The starting design is a nanobody set against the helices of a type II PCP domain protein from Actinomycetes, with all three CDRs and part of the framework in contact.

Target sequence: MPERDSHDSSTALIEKRVAEIWQDVLGMPDGTCDGTFFQLRGQSISAVRITGRIEDDLGIVVDVGVLFEDPDLAAFTREVLAARGAEGVAAGAGD

Starting nanobody: QVQLQESGGGLVQPGGSLRLSCAASGFTSDHIYMSWVRQAPGEGREWVSSIRWSRGTTFYAKSVKGRFTIARDNVKNTLYLLMDSLKSDDTAVYYCAKVDPYLPPDRDSWGQGTQVTVSS

Predicted complex (target, then binder):
Amino acid sequence: MPERDSHDSSTALIEKRVAEIWQDVLGMPDGTCDGTFFQLRGQSISAVRITGRIEDDLGIVVDVGVLFEDPDLAAFTREVLAARGAEGVAAGAGD
Amino acid sequence: QVQLQESGGGLVQPGGSLRLSCAASGFTSDHIYMSWVRQAPGEGREWVSSIRWSRGTTFYAKSVKGRFTIARDNVKNTLYLLMDSLKSDDTAVYYCAKVDPYLPPDRDSWGQGTQVTVSS
């Protein structure tokens, strides 16, 4: 556990950037991030926008489909962090 | 100016296969995602599949995973959707879309759609 704790700065940067992208794409006024993807009026192409910017900004490939499970920001951020950890295991293997 | 044209739709029996094509012009950005989105009568648009154009990374909705394959041809600038094991629930108009995630939604390009009908 110690090495994961000692590089918390990269995790914090991921969390911050994910929150910024979430807010920008879902068009929330005044920085409101409360609510799930569908409650914030997310739809088919906004999911692609969110995951596309995450891949381009952070190098993390996130399954677009996770947004259609209707996560809130906290749950989606956990999916992004999990995708970082899984990049060399299964997700890049083909499908 | 990007223009998208879908083709390959038609009438097919359940269990059948179709290949949809989406001819595109004017690709320039490393950020581009190409997507298939479908709309059944009386329903909203449903995301089907996407591909990161530059890297080839693919994504699928749960409802089509294992049956549909998205593919691209960088030489012809053509997006494909290979549909196998078709079911009546797959009946819809299928649209391709070009999305740059860093541009506003009004900069997205959409085709006119191609009808897929799965009926015995």

Numbering runs sequentially along each chain and follows no antibody scheme. The structures are predictions, and every effect on binding is a computed judgment of the modelled interface, not a measurement.

The binder's Trp47 and Phe59 cover a largely hydrophobic patch around target Val64, while its Tyr33, Val99 and Trp110 lie near target Ile45 and Val48. Binder Arg52 forms salt bridges with target Glu55 and Asp56. CDR3 runs across target Arg49 and Arg53, its Asp108 pairing with Arg49.

Trial 1 is F59V/Y102E. Phe59 rests on target Val61, Asp63 and Val64, and Tyr102 lies against target Arg53 and Asp56 and hydrogen-bonds to Asp57. The predicted loss is large. No reliable pose emerges; a smaller hydrophobic side chain and a carboxylate beside two aspartates could each contribute.

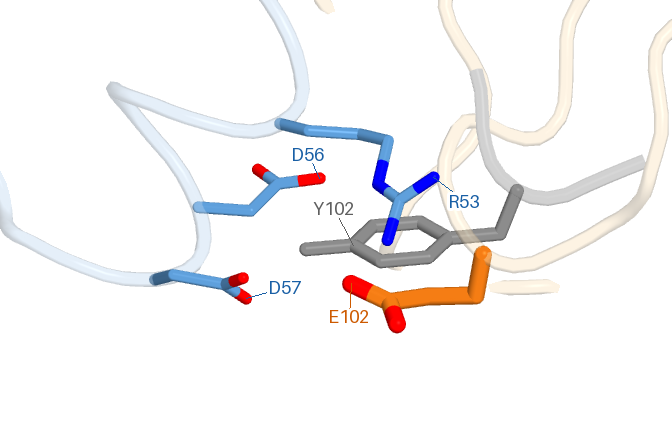
Y102E near target Arg53, Asp56 and Asp57, with the old side chain gray, the new one orange and target residues blue. Dashes in these pictures mark polar contacts in a single prediction; some don't hold up in repeat predictions, and the text doesn't count them.

Trial 2, R52G/Y102F, edits the arginine paired with target Glu55 and Asp56 and the tyrosine bonded to target Asp57. The modelled interaction gets weaker, and the binder's placement becomes uncertain. Both edits remove polar groups that reached the target's acids, so either may be responsible.

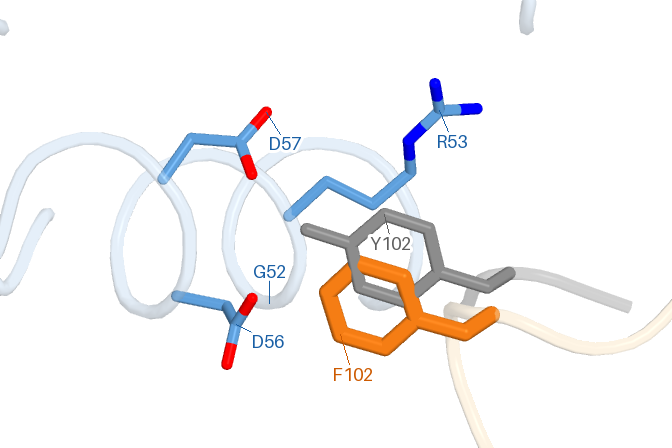
Y102F beside target Gly52, Arg53, Asp56 and Asp57.

Trial 3 is F59D, replacing the ring over target Val61, Asp63 and Val64. It is predicted to weaken binding. There is no dependable pose to inspect, but a carboxylate probably fits badly between valines and next to another acid.

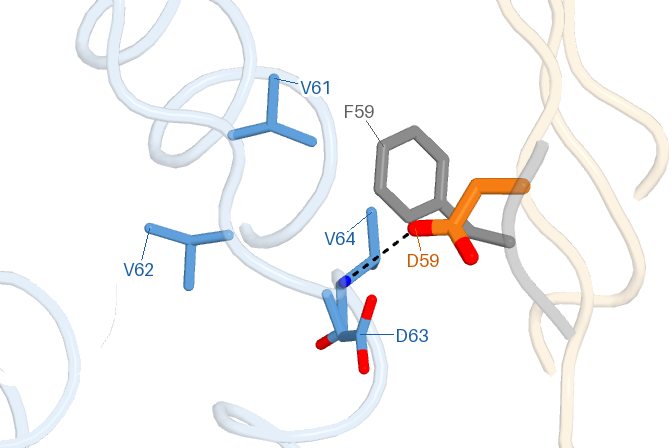
F59D at the target stretch from Val61 to Val64.

Trial 4, P101V, changes a CDR3 proline lying on target Arg49, Gly52 and Arg53. The variant is superior by the score and becomes the current lead. Val101 keeps those contacts and adds a backbone hydrogen bond to Arg53, perhaps because the loop settles more easily without proline's ring.

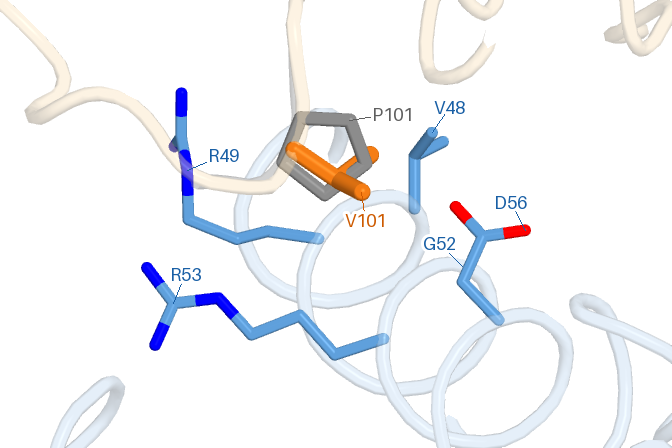
P101V facing target Arg49, Gly52 and Arg53.

Trial 5 is P104G, at a proline that now only grazes target Arg49. Predicted binding is about the same, and the edit is not kept. Glycine makes equally faint contact, suggesting that the ring adds little direct packing.

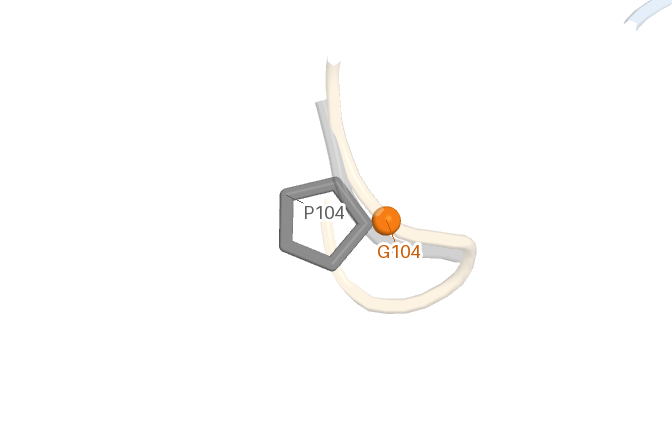
P104G, with no target residue near enough to draw.

Trial 6 combines S50L/V101W. Ser50 just brushes target Val48, and Val101 sits on target Arg49, Gly52 and Arg53. The modelled interaction gets much weaker. No clear pose results; both side chains grow, so crowding at either site is possible.

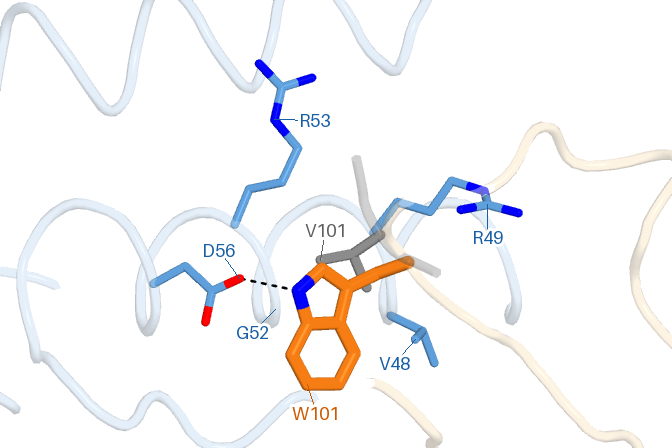
V101W among target Val48, Arg49, Gly52, Arg53 and Asp56.

Trial 7, R52Y/R55Y, replaces two CDR2 arginines: Arg52 pairs with target Glu55 and Asp56, and Arg55 lightly contacts Glu55. A large predicted loss follows. Tyr52 still leans on Glu55 but makes no salt bridge, and Tyr55 has no consistent contact. Removing positive charge opposite an acidic patch is the likely cause.

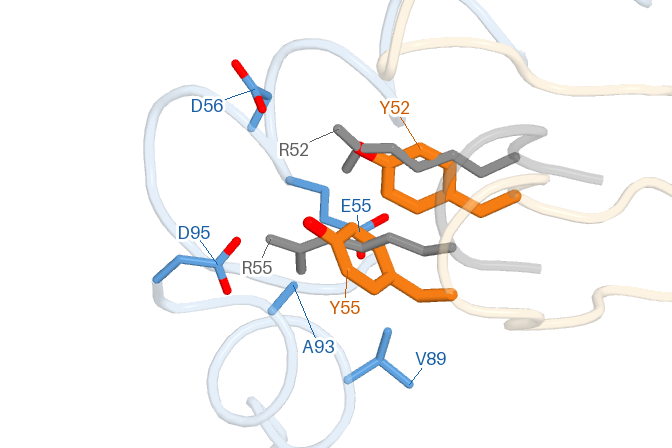
R52Y/R55Y near target Glu55 and Asp56.

Trial 8 is T57R/L103E. Thr57 skims target Glu55 and Val61, while Leu103 bonds to target Arg49 through its backbone. The modelled interaction is essentially unchanged, so the current lead stays. Arg57 gains a salt bridge to Glu55 and contact with Val61, and Glu103 keeps the backbone bond. The contacts do not explain why no gain follows.

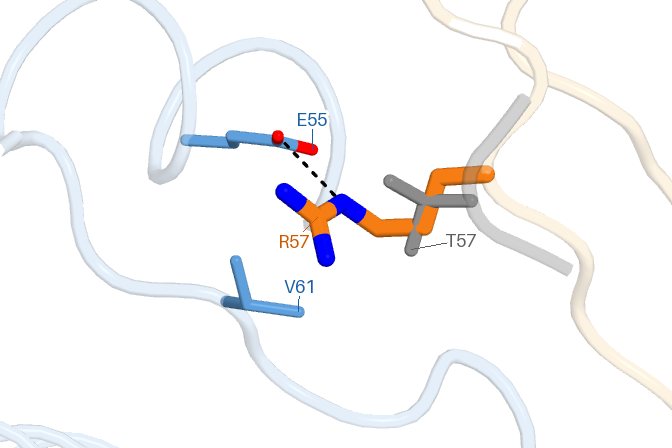
T57R beside target Glu55 and Val61.

Trial 9 is S35T/D108R. Ser35 has marginal contact with target Ile45 and Val48, and Asp108 forms a salt bridge with target Arg49. The pair is predicted to strengthen binding, and both edits carry forward. Thr35 only brushes Val48, and Arg108 has no stable partner. Elsewhere, binder Val99 gains contact with Val48, Pro105 meets Ile45, and Val101's backbone bond moves from target Arg53 to Arg49. CDR3 may be settling closer to the hydrophobic surface.

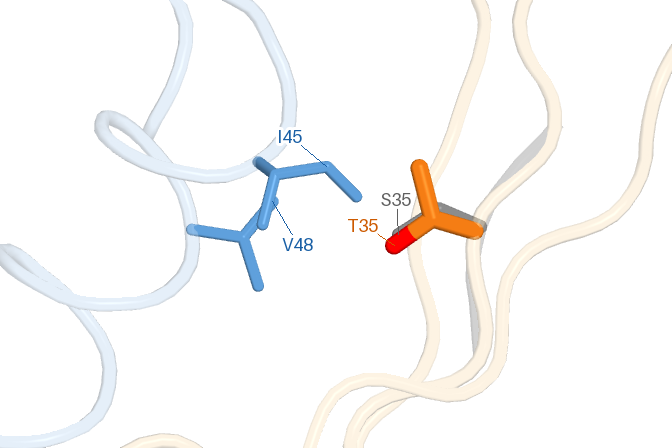
S35T near target Ile45 and Val48.

Trial 10 makes F59V alone, at the ring covering target Val61, Asp63 and Val64. The result is inferior by the score. Valine scarcely reaches Val61 and Val62, and binder Trp47 loses its hold on target Ser44. Hydrophobic character seems insufficient here without the ring's size.

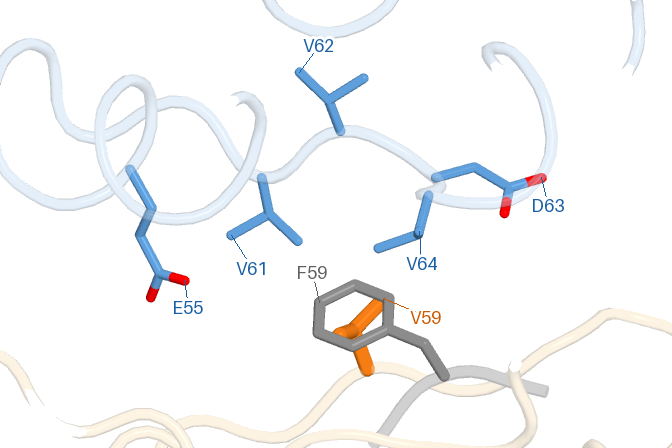
F59V opposite target Val61, Val62, Asp63 and Val64.

Trial 11, Y102Q, edits the tyrosine touching target Arg53, Asp56 and Asp57. There is no clear predicted gain or loss, and tyrosine stays. Gln102 hydrogen-bonds to Asp56, which may offset the missing ring contacts.

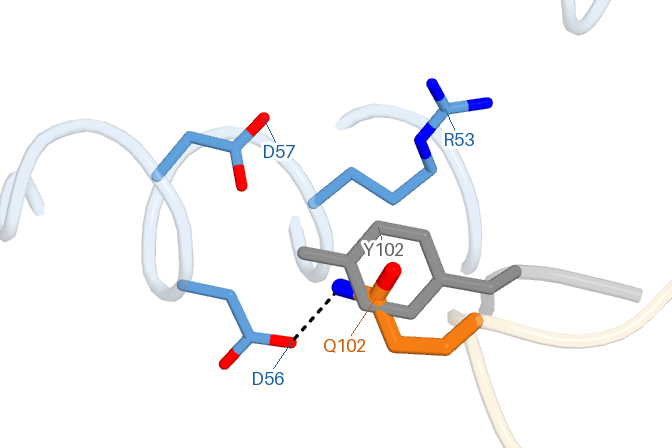
Y102Q beside target Arg53, Asp56 and Asp57.

Trial 12 is the reversion T35S, at a residue just within reach of target Val48. Predicted binding holds level, and the current lead keeps Thr35. Serine makes the same faint contact, though binder Val99 loses Val48. With Arg108 still present, this points to D108R as the main source of the gain in trial 9.

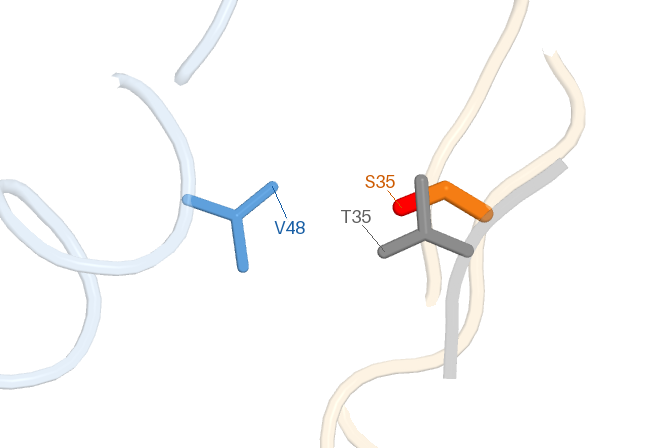
T35S next to target Val48.

Trial 13 is V101W/Y102N. Val101 contacts target Val48, Arg49, Gly52 and Arg53, and Tyr102 contacts Arg53, Asp56 and Asp57. The variant is about equal by the score and is set aside. Trp101 lies along the helix and hydrogen-bonds to the Gly52 backbone, Asn102 hardly engages, and binder Arg52 loses its bridge to Asp56. Position 101 can evidently hold a large ring, which casts suspicion on S50L in trial 6.

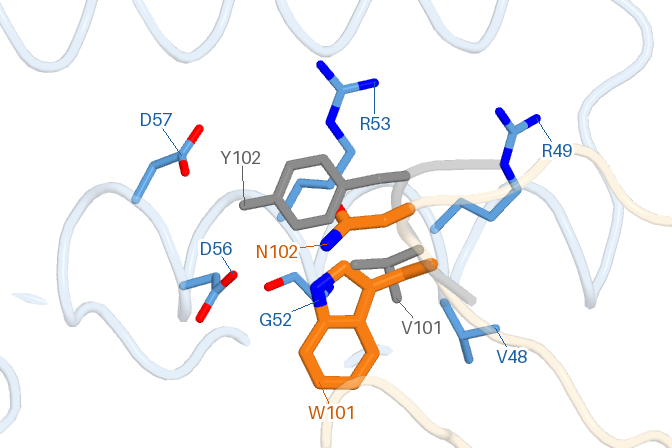
V101W/Y102N along target Arg49, Gly52, Arg53 and Asp56.

Trial 14, Y33I/V101W, edits the same valine together with Tyr33, which touches target Val48 and Gly52 and hydrogen-bonds to Glu55. The modelled interaction changes little, and neither edit is kept. Ile33 retains only Val48, while Trp101 extends to target Asp56, which loses its bonds to binder His31 and Arg52. New packing may balance the lost polar contacts.

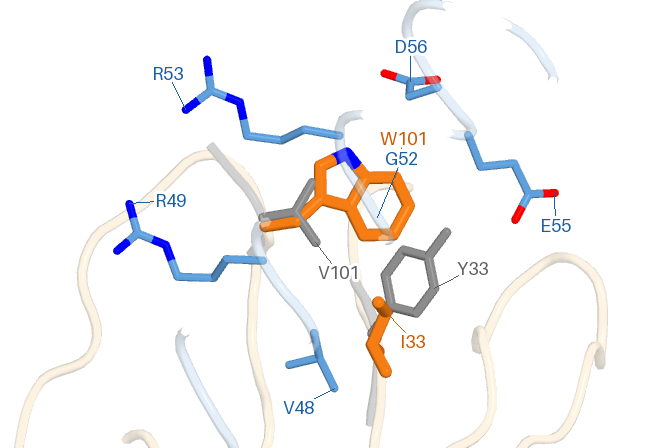
Y33I/V101W near target Val48, Gly52, Glu55 and Asp56.

Trial 15 is A97F, at an alanine that grazes target Ile45. Binding is predicted to weaken. The ring finds no lasting target contact, and binder Trp47 loses its backbone bond to target Ser44, so the bulk may disturb neighbouring packing.

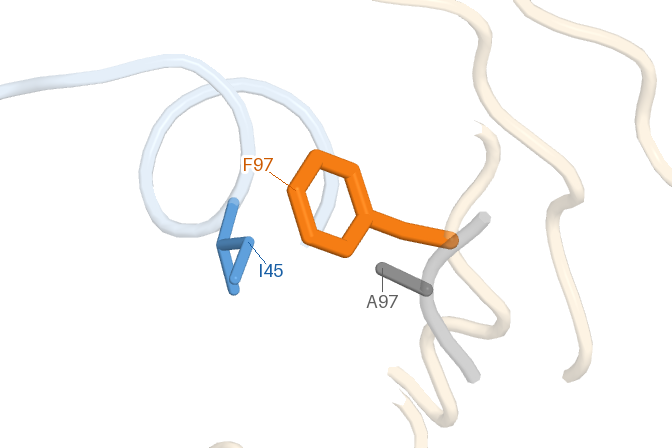
A97F near target Ile45.

Trial 16 repeats P104G on the current lead, where the proline still only skims target Arg49. This time it is a predicted loss. Gly104 has no consistent contact, and binder Pro105 leaves target Ile45. That contact arose after trial 5, so proline's stiffness may matter only in the newer loop arrangement.

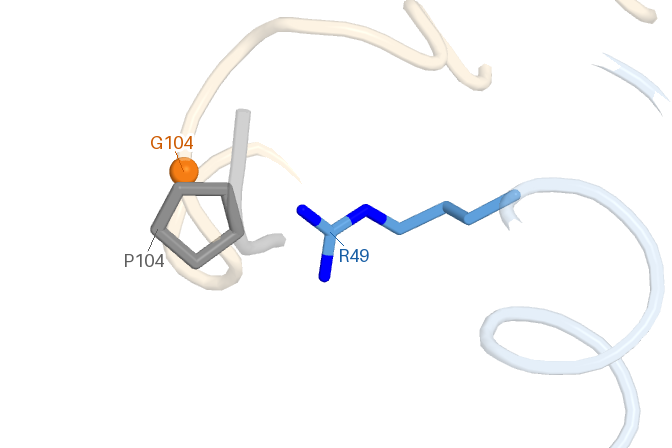
P104G near target Arg49.

Trial 17 is Y33F/V101Y. Tyr33 meets target Val48, Gly52 and Glu55, and Val101 meets Val48, Arg49, Gly52 and Arg53. The modelled interaction gets stronger, and this becomes the current lead. Phe33 keeps Val48 and Gly52 without the Glu55 bond. Tyr101 spans Arg49, Gly52, Arg53 and Asp56, hydrogen-bonding to the last, although binder His31, Trp47 and Tyr102 each lose an earlier hydrogen bond. Flat rings plausibly suit the open surface over the target's glycine, but neither edit is tested alone.

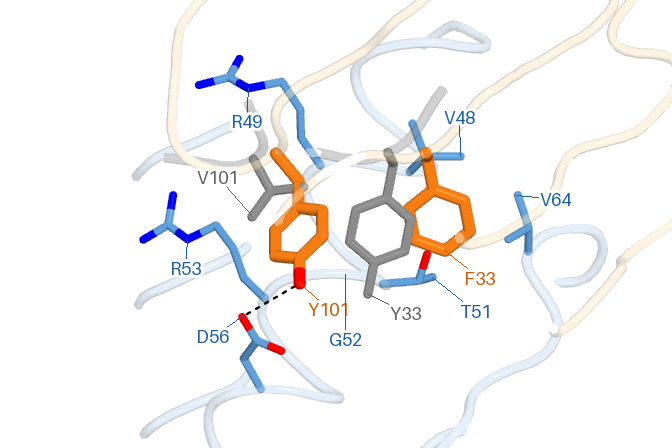
Y33F/V101Y around target Val48, Gly52, Arg53 and Asp56.

Trial 18, F33T/Y101V, replaces both rings flanking target Gly52. Predicted binding is about the same, and the current lead stands. Thr33 holds target Val48, Val101 regains its backbone bond to Arg49, and binder His31 and Trp47 recover their hydrogen bonds. These may compensate, so the rings look like one workable arrangement rather than a requirement.

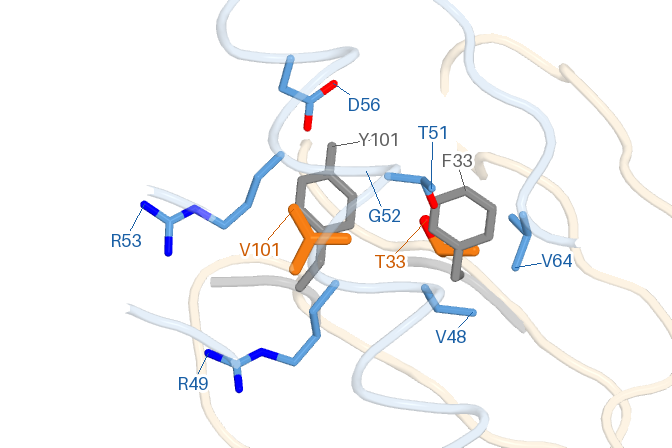
F33T/Y101V around target Val48, Arg49, Gly52 and Arg53.

Trial 19 is S50D/F59L. Ser50 lightly contacts target Val48, and Phe59 covers Val61, Asp63 and Val64. The variant is far inferior by the score. The pose shifts: Leu59 keeps only Val64, Asp50 adds nothing, and binder Arg52 loses its bridge to target Asp56. A charge near hydrophobic surface and the missing ring may both contribute.

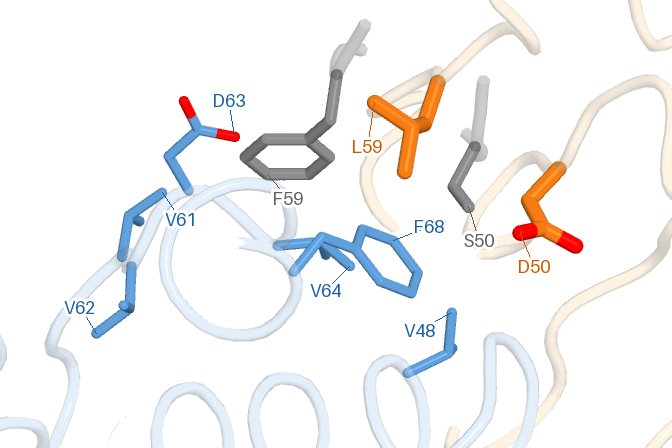
S50D/F59L near target Val48, Val61, Asp63 and Val64.

The best design is the one from trial 17, carrying Y33F/S35T/P101Y/D108R relative to the start. It is far superior to the starting design by the score, and its interface is predicted with confidence.

Final nanobody: QVQLQESGGGLVQPGGSLRLSCAASGFTSDHIFMTWVRQAPGEGREWVSSIRWSRGTTFYAKSVKGRFTIARDNVKNTLYLLMDSLKSDDTAVYYCAKVDYYLPPDRRSWGQGTQVTVSS

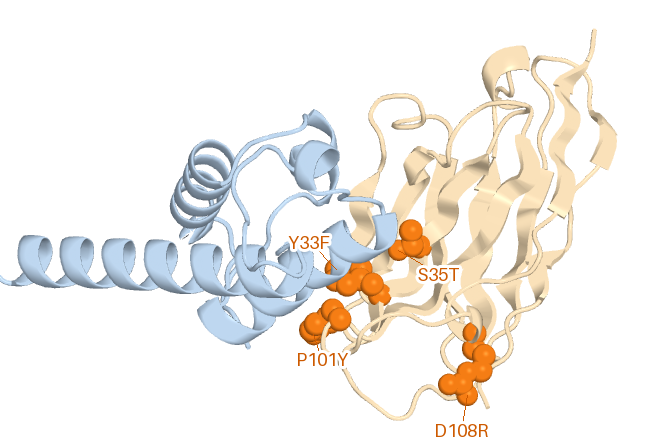
The final complex, with the target pale blue, the binder pale orange and side chains that differ from the start as orange spheres.

The predictions favor a binder that covers this target's hydrophobic surface and meets its acidic patch with positive charge. Phe59 is the clearest preference, since valine and aspartate each fare worse over target Val61 to Val64. Binder Trp47, Val99 and Trp110, never edited, supply further packing around target Phe68, Val48 and Ile45. Binder Arg52 and Arg55 both end up paired with target Glu55, and Arg52 also with Asp56, though their value is inferred from combined edits.

Binder positions 33 and 101 are more permissive. Phenylalanine and tyrosine serve well around target Gly52, but smaller uncharged residues can match them, and valine is favored over proline at 101. Position 102 accepts tyrosine or glutamine, both able to donate a hydrogen bond. Arginine appears preferable to aspartate at 108 despite the lost salt bridge, and in that setting Pro104 is worth keeping. The predictions argue against shrinking residue 59 or placing a ring at 97 and, less certainly, against bulk or charge at 50, an acid at 102 and removing the CDR2 arginines.